Student: A histidine sits beside a proline on a loop of this target, a methylmalonyl-CoA epimerase from the TACK group. Which swaps suit a nanobody facing that loop and the nearby strands?

Target: MDLSHINQVYYIISQIFIALHLFYIMMSDYRIIGLEEVVIAVKDVSKAGKFFSEVLGINFNYSWILEHEGIKILSSKLDDTQFQLMEPISEESTVYKFIMKRGEGIHHIAFRVEGLENLINRLRDLGIRIIPDKPVKIRNPHGEGWLKYIFIHPKDAYGTLIEFIEYSDE

Starting nanobody: QVQLVESGGGLVQAGGSLRLSCAASGFIFGRNSIAWYRQAPGKEREWVAAINLFDGSTKYADSVKGRFTISRDNAKNTVYLQMNSLKPEDTAVYYCYVAPPGEYWGQGTQVTVSA

Folding the sequences together gives this model.
Amino acid sequence: MDLSHINQVYYIISQIFIALHLFYIMMSDYRIIGLEEVVIAVKDVSKAGKFFSEVLGINFNYSWILEHEGIKILSSKLDDTQFQLMEPISEESTVYKFIMKRGEGIHHIAFRVEGLENLINRLRDLGIRIIPDKPVKIRNPHGEGWLKYIFIHPKDAYGTLIEFIEYSDE
Amino acid sequence: QVQLVESGGGLVQAGGSLRLSCAASGFIFGRNSIAWYRQAPGKEREWVAAINLFDGSTKYADSVKGRFTISRDNAKNTVYLQMNSLKPEDTAVYYCYVAPPGEYWGQGTQVTVSA
Repeated sequence: MDLSHINQVYYIISQIFIALHLFYIMMSDYRIIGLEEVVIAVKDVSKAGKFFSEVLGINFNYSWILEHEGIKILSSKLDDTQFQLMEPISEESTVYKFIMKRGEGIHHIAFRVEGLENLINRLRDLGIRIIPDKPVKIRNPHGEGWLKYIFIHPKDAYGTLIEFIEYSDE
Repeated sequence: QVQLVESGGGLVQAGGSLRLSCAASGFIFGRNSIAWYRQAPGKEREWVAAINLFDGSTKYADSVKGRFTISRDNAKNTVYLQMNSLKPEDTAVYYCYVAPPGEYWGQGTQVTVSA
């Protein structure tokens, strides 16, 4: 078998693989279309912010101090992903309780999805706990329209609080 | 707990200006944007503008672009809606809105624009 035939076979196999991948995606009643949020709980946003900016090169474009809520926030948008550091300065904060129990680290991540209801059906079929039991539909806080969201219980997601968000016009 | 308090509404002649304030507290993560909505008598509540508290980006309804500016005070948990070139159709109760898990609305502030 010469090199020309081997290259043709390899090309055909790669095209079949691409077509099967595309067919699988089209047959899916849902898909993840992006990473919406990554939120990191930290003890000190100033120190963590310096690490991420000076060592890793992440430019934090925005900072908030919500003194009466007991939270300091440092935020960057990496492409379409909101990358956030949160420092609790109130012991009543769920972020404080998270750090006391789990230490500093990823508090949660959120995926942007299409076909959220079908994803939920799949999760239920697999016995994965969702929170709340049905998706919550609310007005889009970031703009016009609506969003639906749901969480996976961390015990069923390798210790990670995972959110799924679907935006819609109606 | 999440609390929203609007202020700055009132009566103004067409072409005038008002500045609304929204003092927000008690939310911590997730969908941390503050939006303004308005509701005219007999109509459904409509979105006006939003500001993302983490990156400061802003969005506006087409009906208010170029006339309204949403902003915030870095030292306070306060968001402002500067409303210029007001029209009678801007007459409504204006509400703050945030959506950490759940939905939270302020009590509203009345804006009345006379012809």

Tutor: Every structure and binding change here comes from computation, not measurement. Numbering is sequential along each chain rather than by an antibody scheme, and swaps are always in the binder.

Student: Would L53E, in CDR2, make a stronger or weaker candidate?

Tutor: Much weaker, by prediction. L53 rests against target W64, and the variant has no reliable pose. A charged carboxylate probably suits that aromatic surface poorly.

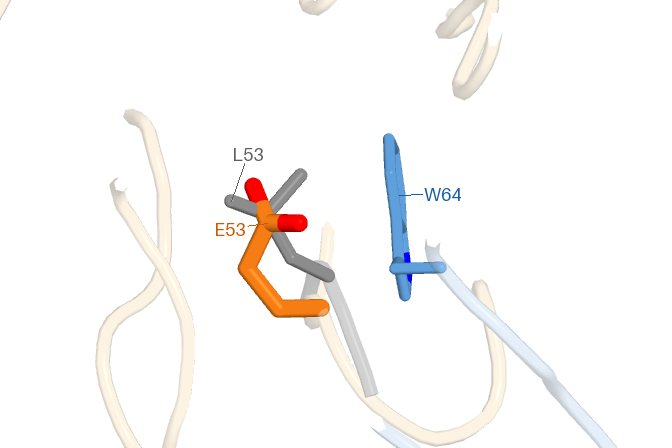
L53E overlaid on the earlier pose near W64, with the old side chain gray, the new one orange and target residues blue. These views use one predicted model apiece and draw its polar contacts as dashes; the text goes by what most predictions agree on, which may be fewer bonds.

Student: Claim: S33A, in CDR1, leaves binding about equal. True or false?

Tutor: False; predicted binding is worse. S33 touches target P141 and hydrogen-bonds to H142. Alanine lacks the hydroxyl, but with no dependable pose the cause stays uncertain.

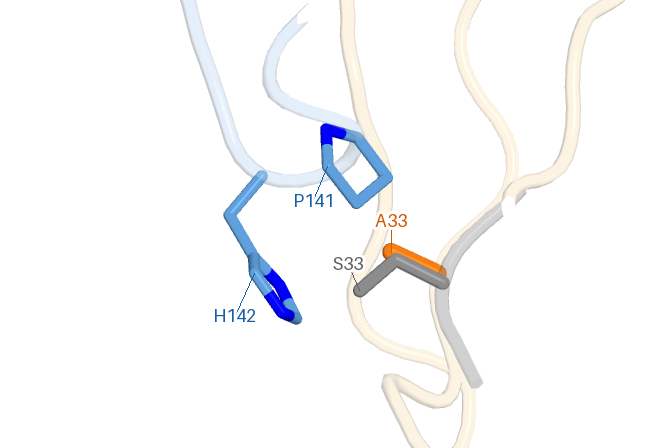
S33A beside target P141 and H142.

Student: Would F54R outcompete the current lead, still our starting design?

Tutor: No, it is expected to lose. In CDR2, F54 lies against target I73, S75 and Q84. Arginine yields no convincing placement, perhaps because this patch prefers an uncharged, greasy partner.

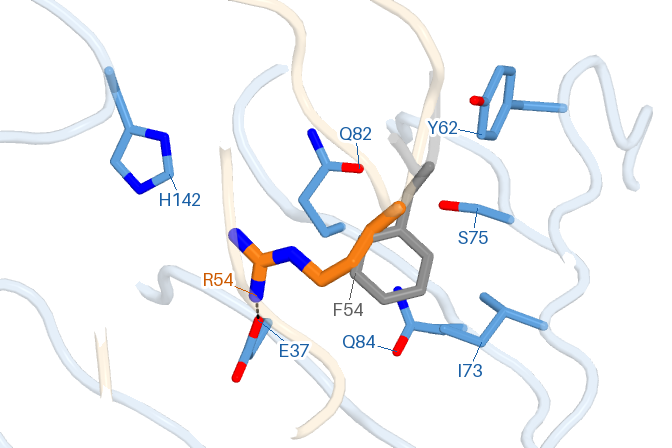
F54R with target I73, S75 and Q84.

Student: What does I28N do to affinity?

Tutor: It sharply reduces predicted affinity. I28, in CDR1, makes a hydrophobic contact with target I71, which a polar amide would presumably replace badly. The pose becomes uncertain.

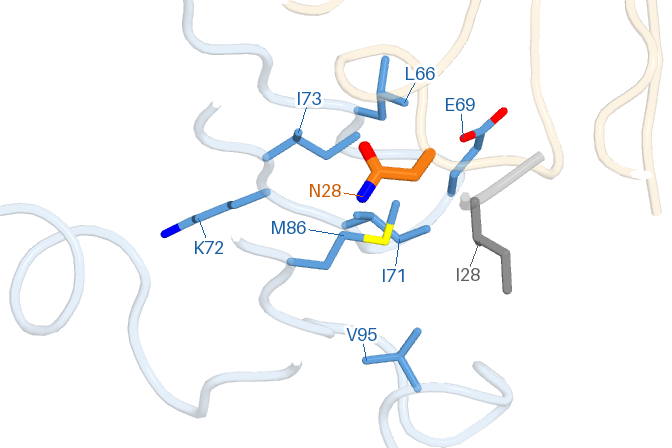
I28N overlaid on the earlier pose near target E69 and I71.

Student: Is G30F, also in CDR1, stronger or weaker?

Tutor: Stronger, the model suggests. Glycine only grazes the target, whereas the ring reaches its H108, F151 and L161, plausibly filling vacant space. Binder F29 also takes over target I71 from I28. This becomes the current lead.

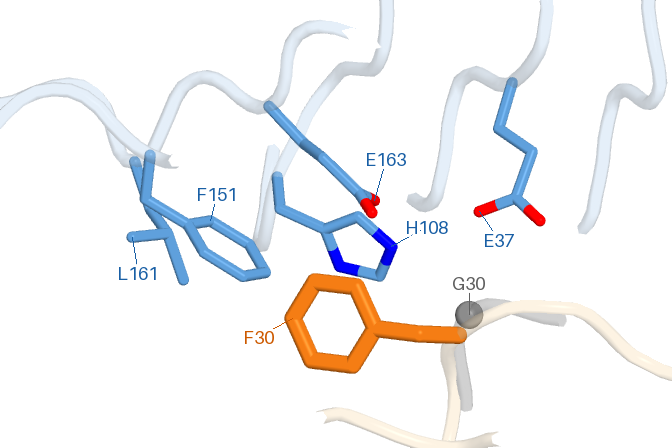
G30F among target H108, F151 and L161.

Student: True or false: D55E with Y97E binds about as well as that lead.

Tutor: False; it is computed to bind far worse, with no trustworthy pose. D55 only brushes the target, but Y97, in CDR3, lies against target R139 and P141 and hydrogen-bonds to the R139 backbone. Losing that ring may be costly, though neither swap is isolated.

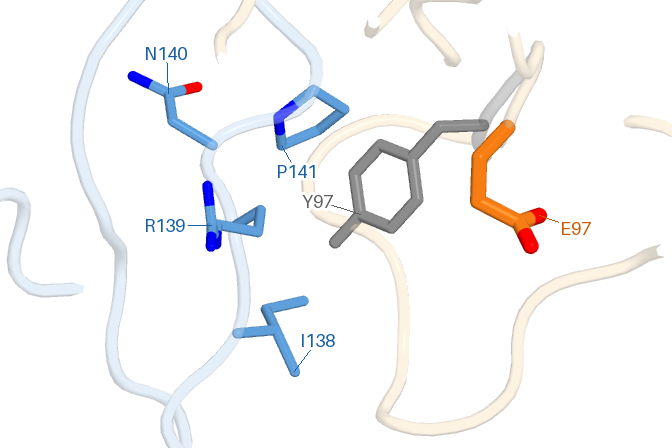
Y97E overlaid on the earlier pose near target R139 and P141.

Student: Could G56M, in CDR2, outcompete the current lead?

Tutor: No, it is predicted to lose badly. G56 just skims target Y62, and the variant finds no settled pose. The contacts don't explain it; the loop may need glycine's flexibility.

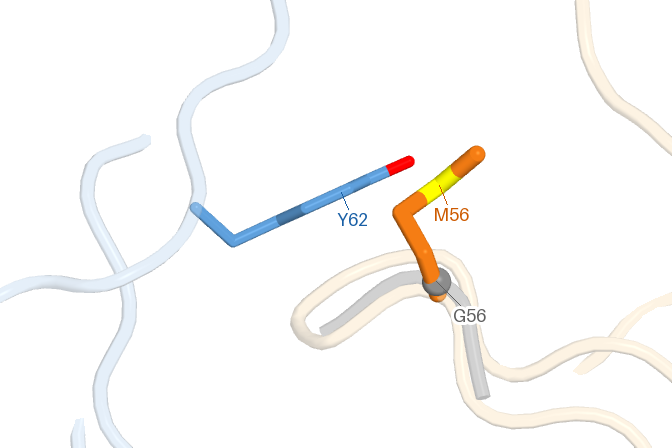
G56M overlaid on the earlier pose near target Y62.

Student: How do N32K and A35S together affect affinity?

Tutor: They lower it, in the prediction. Of these CDR1 residues, S35 gains a hydrogen bond to the backbone of target P141, but K32 loses asparagine's bond to target Q84. Contacts with target H68, E69 and M86 also go. The blame can't be divided.

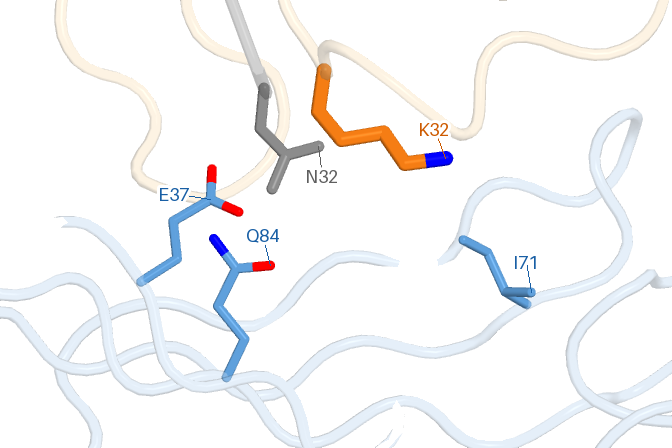
N32K with target E37, I71 and Q84.

Student: Is N32G a stronger or weaker candidate?

Tutor: Stronger, as modelled. It too gives up the Q84 bond, and glycine makes no lasting contact. Binder R31 loses some packing, but F54 reaches target M86 and D55 forms a salt bridge with target K77. Perhaps removing the side chain lets the loops resettle. This is now the current lead.

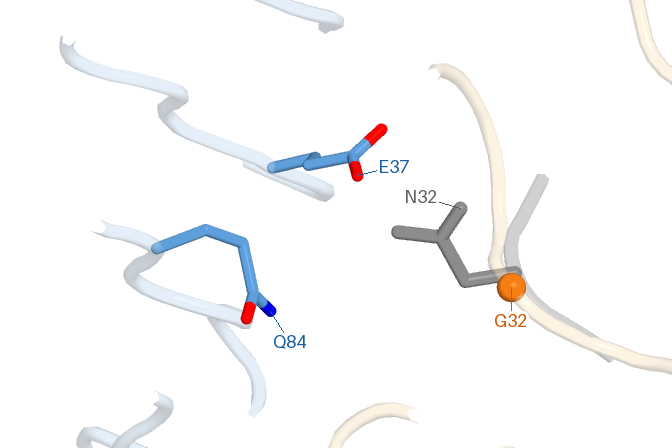
N32G near target E37 and Q84.

Student: Claim: combining L53Y, A99Y and P101I leaves binding about equal.

Tutor: False; expected binding is far worse. The original residues touch target W64, P141 and F151, respectively, and the variant cannot be placed reliably. Tyrosine might crowd the P141 loop, but any of the three could be responsible.

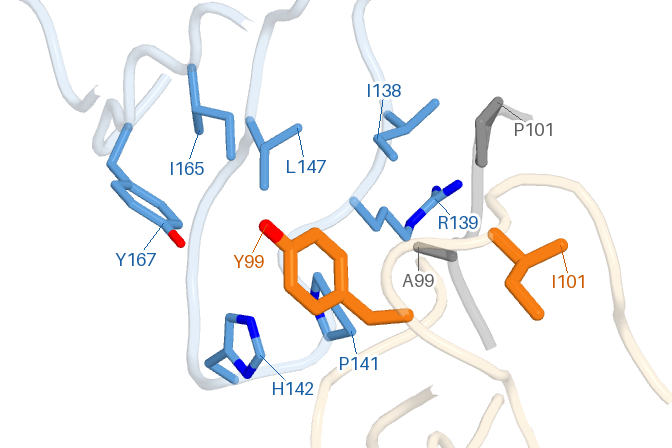
A99Y and P101I overlaid on the earlier pose near target P141, H142 and L147.

Student: Would I34M, P100G and P101F together outcompete the current lead?

Tutor: Yes, the predictions say so, and all three are kept. In CDR3, P101 touches target F151; F101 adds packing and a backbone hydrogen bond with target Y149. G100 grazes target I138, while M34, in CDR1, newly reaches target W64. Aromatic packing and a freer loop may help, but the credit stays with the set.

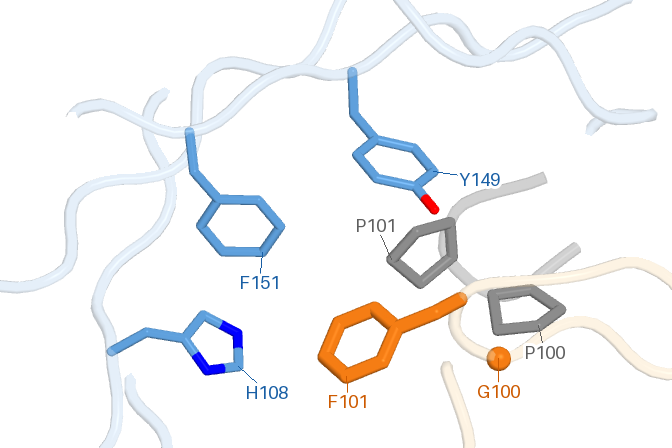
P101F and P100G with target H108, Y149 and F151.

Student: What does A35F do to affinity?

Tutor: Computed affinity falls steeply. A35 lightly touches target P141, and phenylalanine leaves no credible pose. There may be no room for a ring.

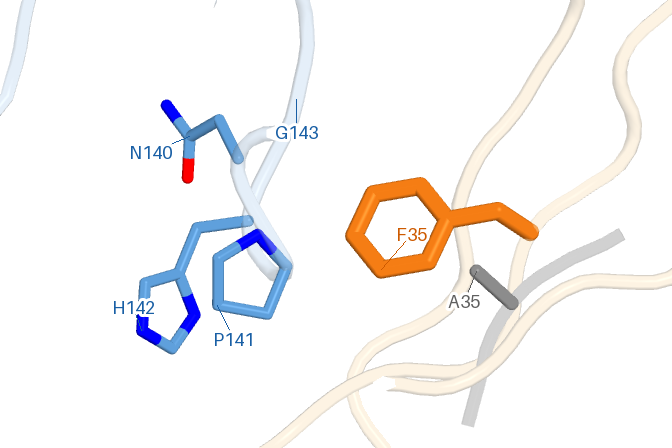
A35F beside target N140, P141 and H142.

Student: Stronger or weaker with F54K and A99W?

Tutor: Much weaker, the model indicates. W99 extends beyond target P141 to I138, L147 and Y149, but the pose moves. K54 keeps only target Q84, losing S75 and Q82, and binder D55 loses its salt bridge. The decline fits F54R, although tryptophan could contribute.

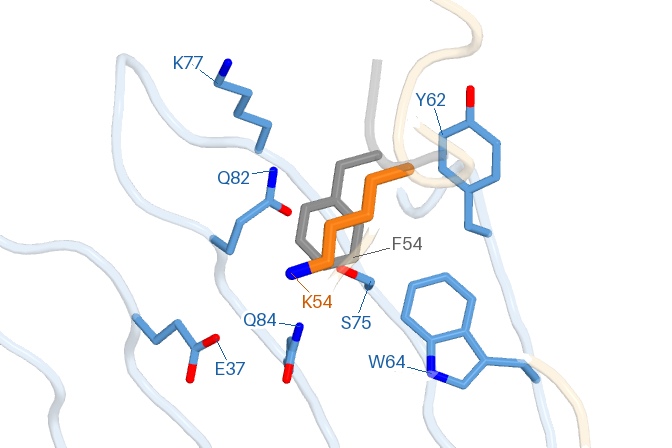
F54K with target S75, K77, Q82 and Q84.

Student: True or false: F30W, A50M and D55W together match the current lead.

Tutor: False; predicted binding is far worse, without a dependable pose. In the lead, F30 now rests on target W64, A50 skims the target's P141 loop, and D55 pairs with target K77. All three swaps add bulk and one removes that charge pair, so crowding or the lost bridge could matter.

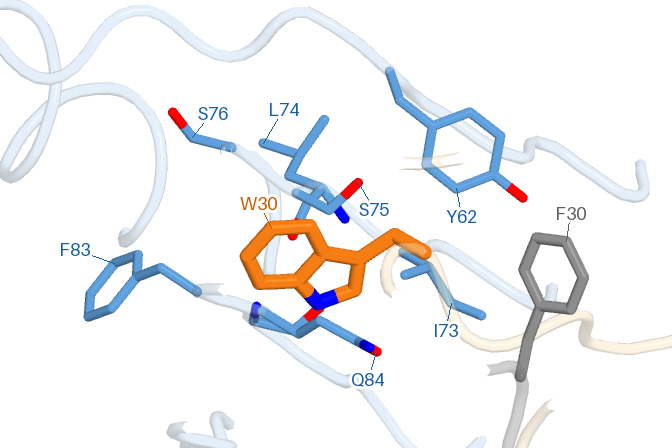
F30W overlaid on the earlier pose near target Y62, I73 and Q84.

Student: Would S33G with L53V beat the current lead?

Tutor: Yes, it is expected to, and it takes over. V53 keeps the hydrophobic contact with target W64. G33 loses serine's hydrogen bond to target H142, but the backbone of binder R31 gains one. Given S33A, glycine may allow an adjustment that alanine cannot, though valine could be supplying the gain.

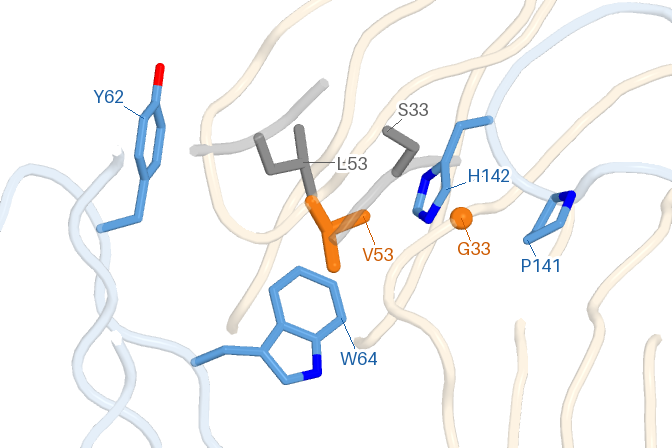
L53V and S33G with target Y62, W64, P141 and H142.

Student: What does F54L do to affinity?

Tutor: It raises predicted affinity, so it is kept. The binder repositions: L54 leaves target I73 and Q84, retains S75 and Q82, adds Y62 and K77, and moves its backbone hydrogen bond from S75 to N61. Binder V53 leaves target W64, while F29 gains target E37, V39 and H108. A smaller, still nonpolar side chain seems to fit better.

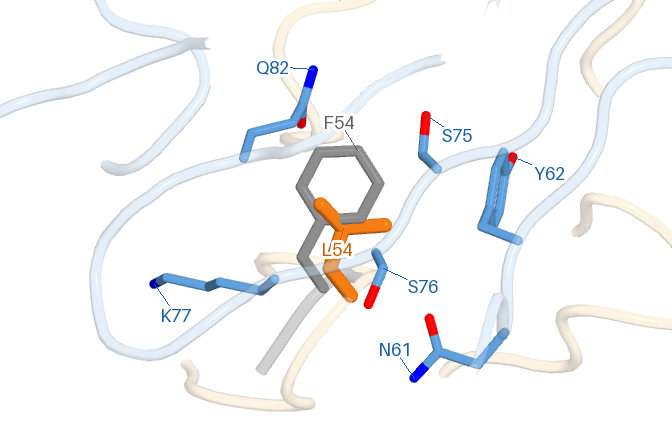
F54L near target N61, Y62, S75 and K77, with the old binder overlaid on the new pose.

Student: Which design is best overall?

Tutor: That one, carrying G30F, N32G, S33G, I34M, L53V, F54L, P100G and P101F. It is predicted to bind far better than the start, with a confidently modelled interface.

Final nanobody: QVQLVESGGGLVQAGGSLRLSCAASGFIFFRGGMAWYRQAPGKEREWVAAINVLDGSTKYADSVKGRFTISRDNAKNTVYLQMNSLKPEDTAVYYCYVAGFGEYWGQGTQVTVSA

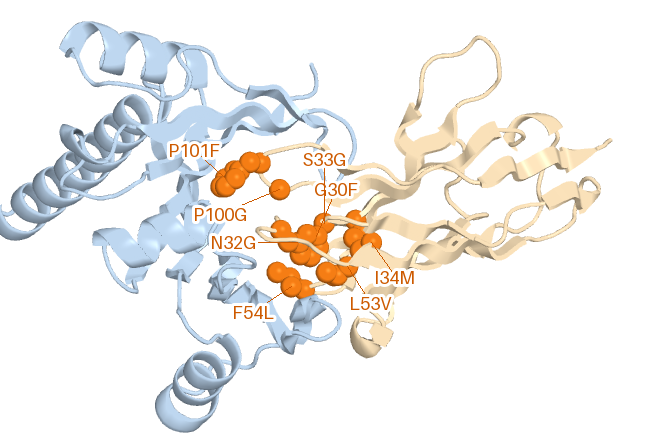
The final complex, with the target pale blue, the binder pale orange and side chains differing from the start as orange spheres.

Student: So what does this target want from a binder?

Tutor: The predictions favor nonpolar binder residues at 53 and 54, with F30 joining them against target Y62, and aromatic F29 and F101 around target H108, Y149 and F151. Y97 and small A99 meet the target's R139–P141 stretch. Salt bridges join binder R31 to target E37 and E163, D55 to K77, and E103 to R139, though none is tested alone. Glycine is favored at binder 32 and 56, and at 33 and 100 alongside other swaps.

The predictions argue against charge at binder 53 or 54, asparagine at 28, alanine at 33 and a ring at 35. Bulk at 50 or 99 and replacing D55 or Y97 are also suspect, but only on the evidence of combined swaps.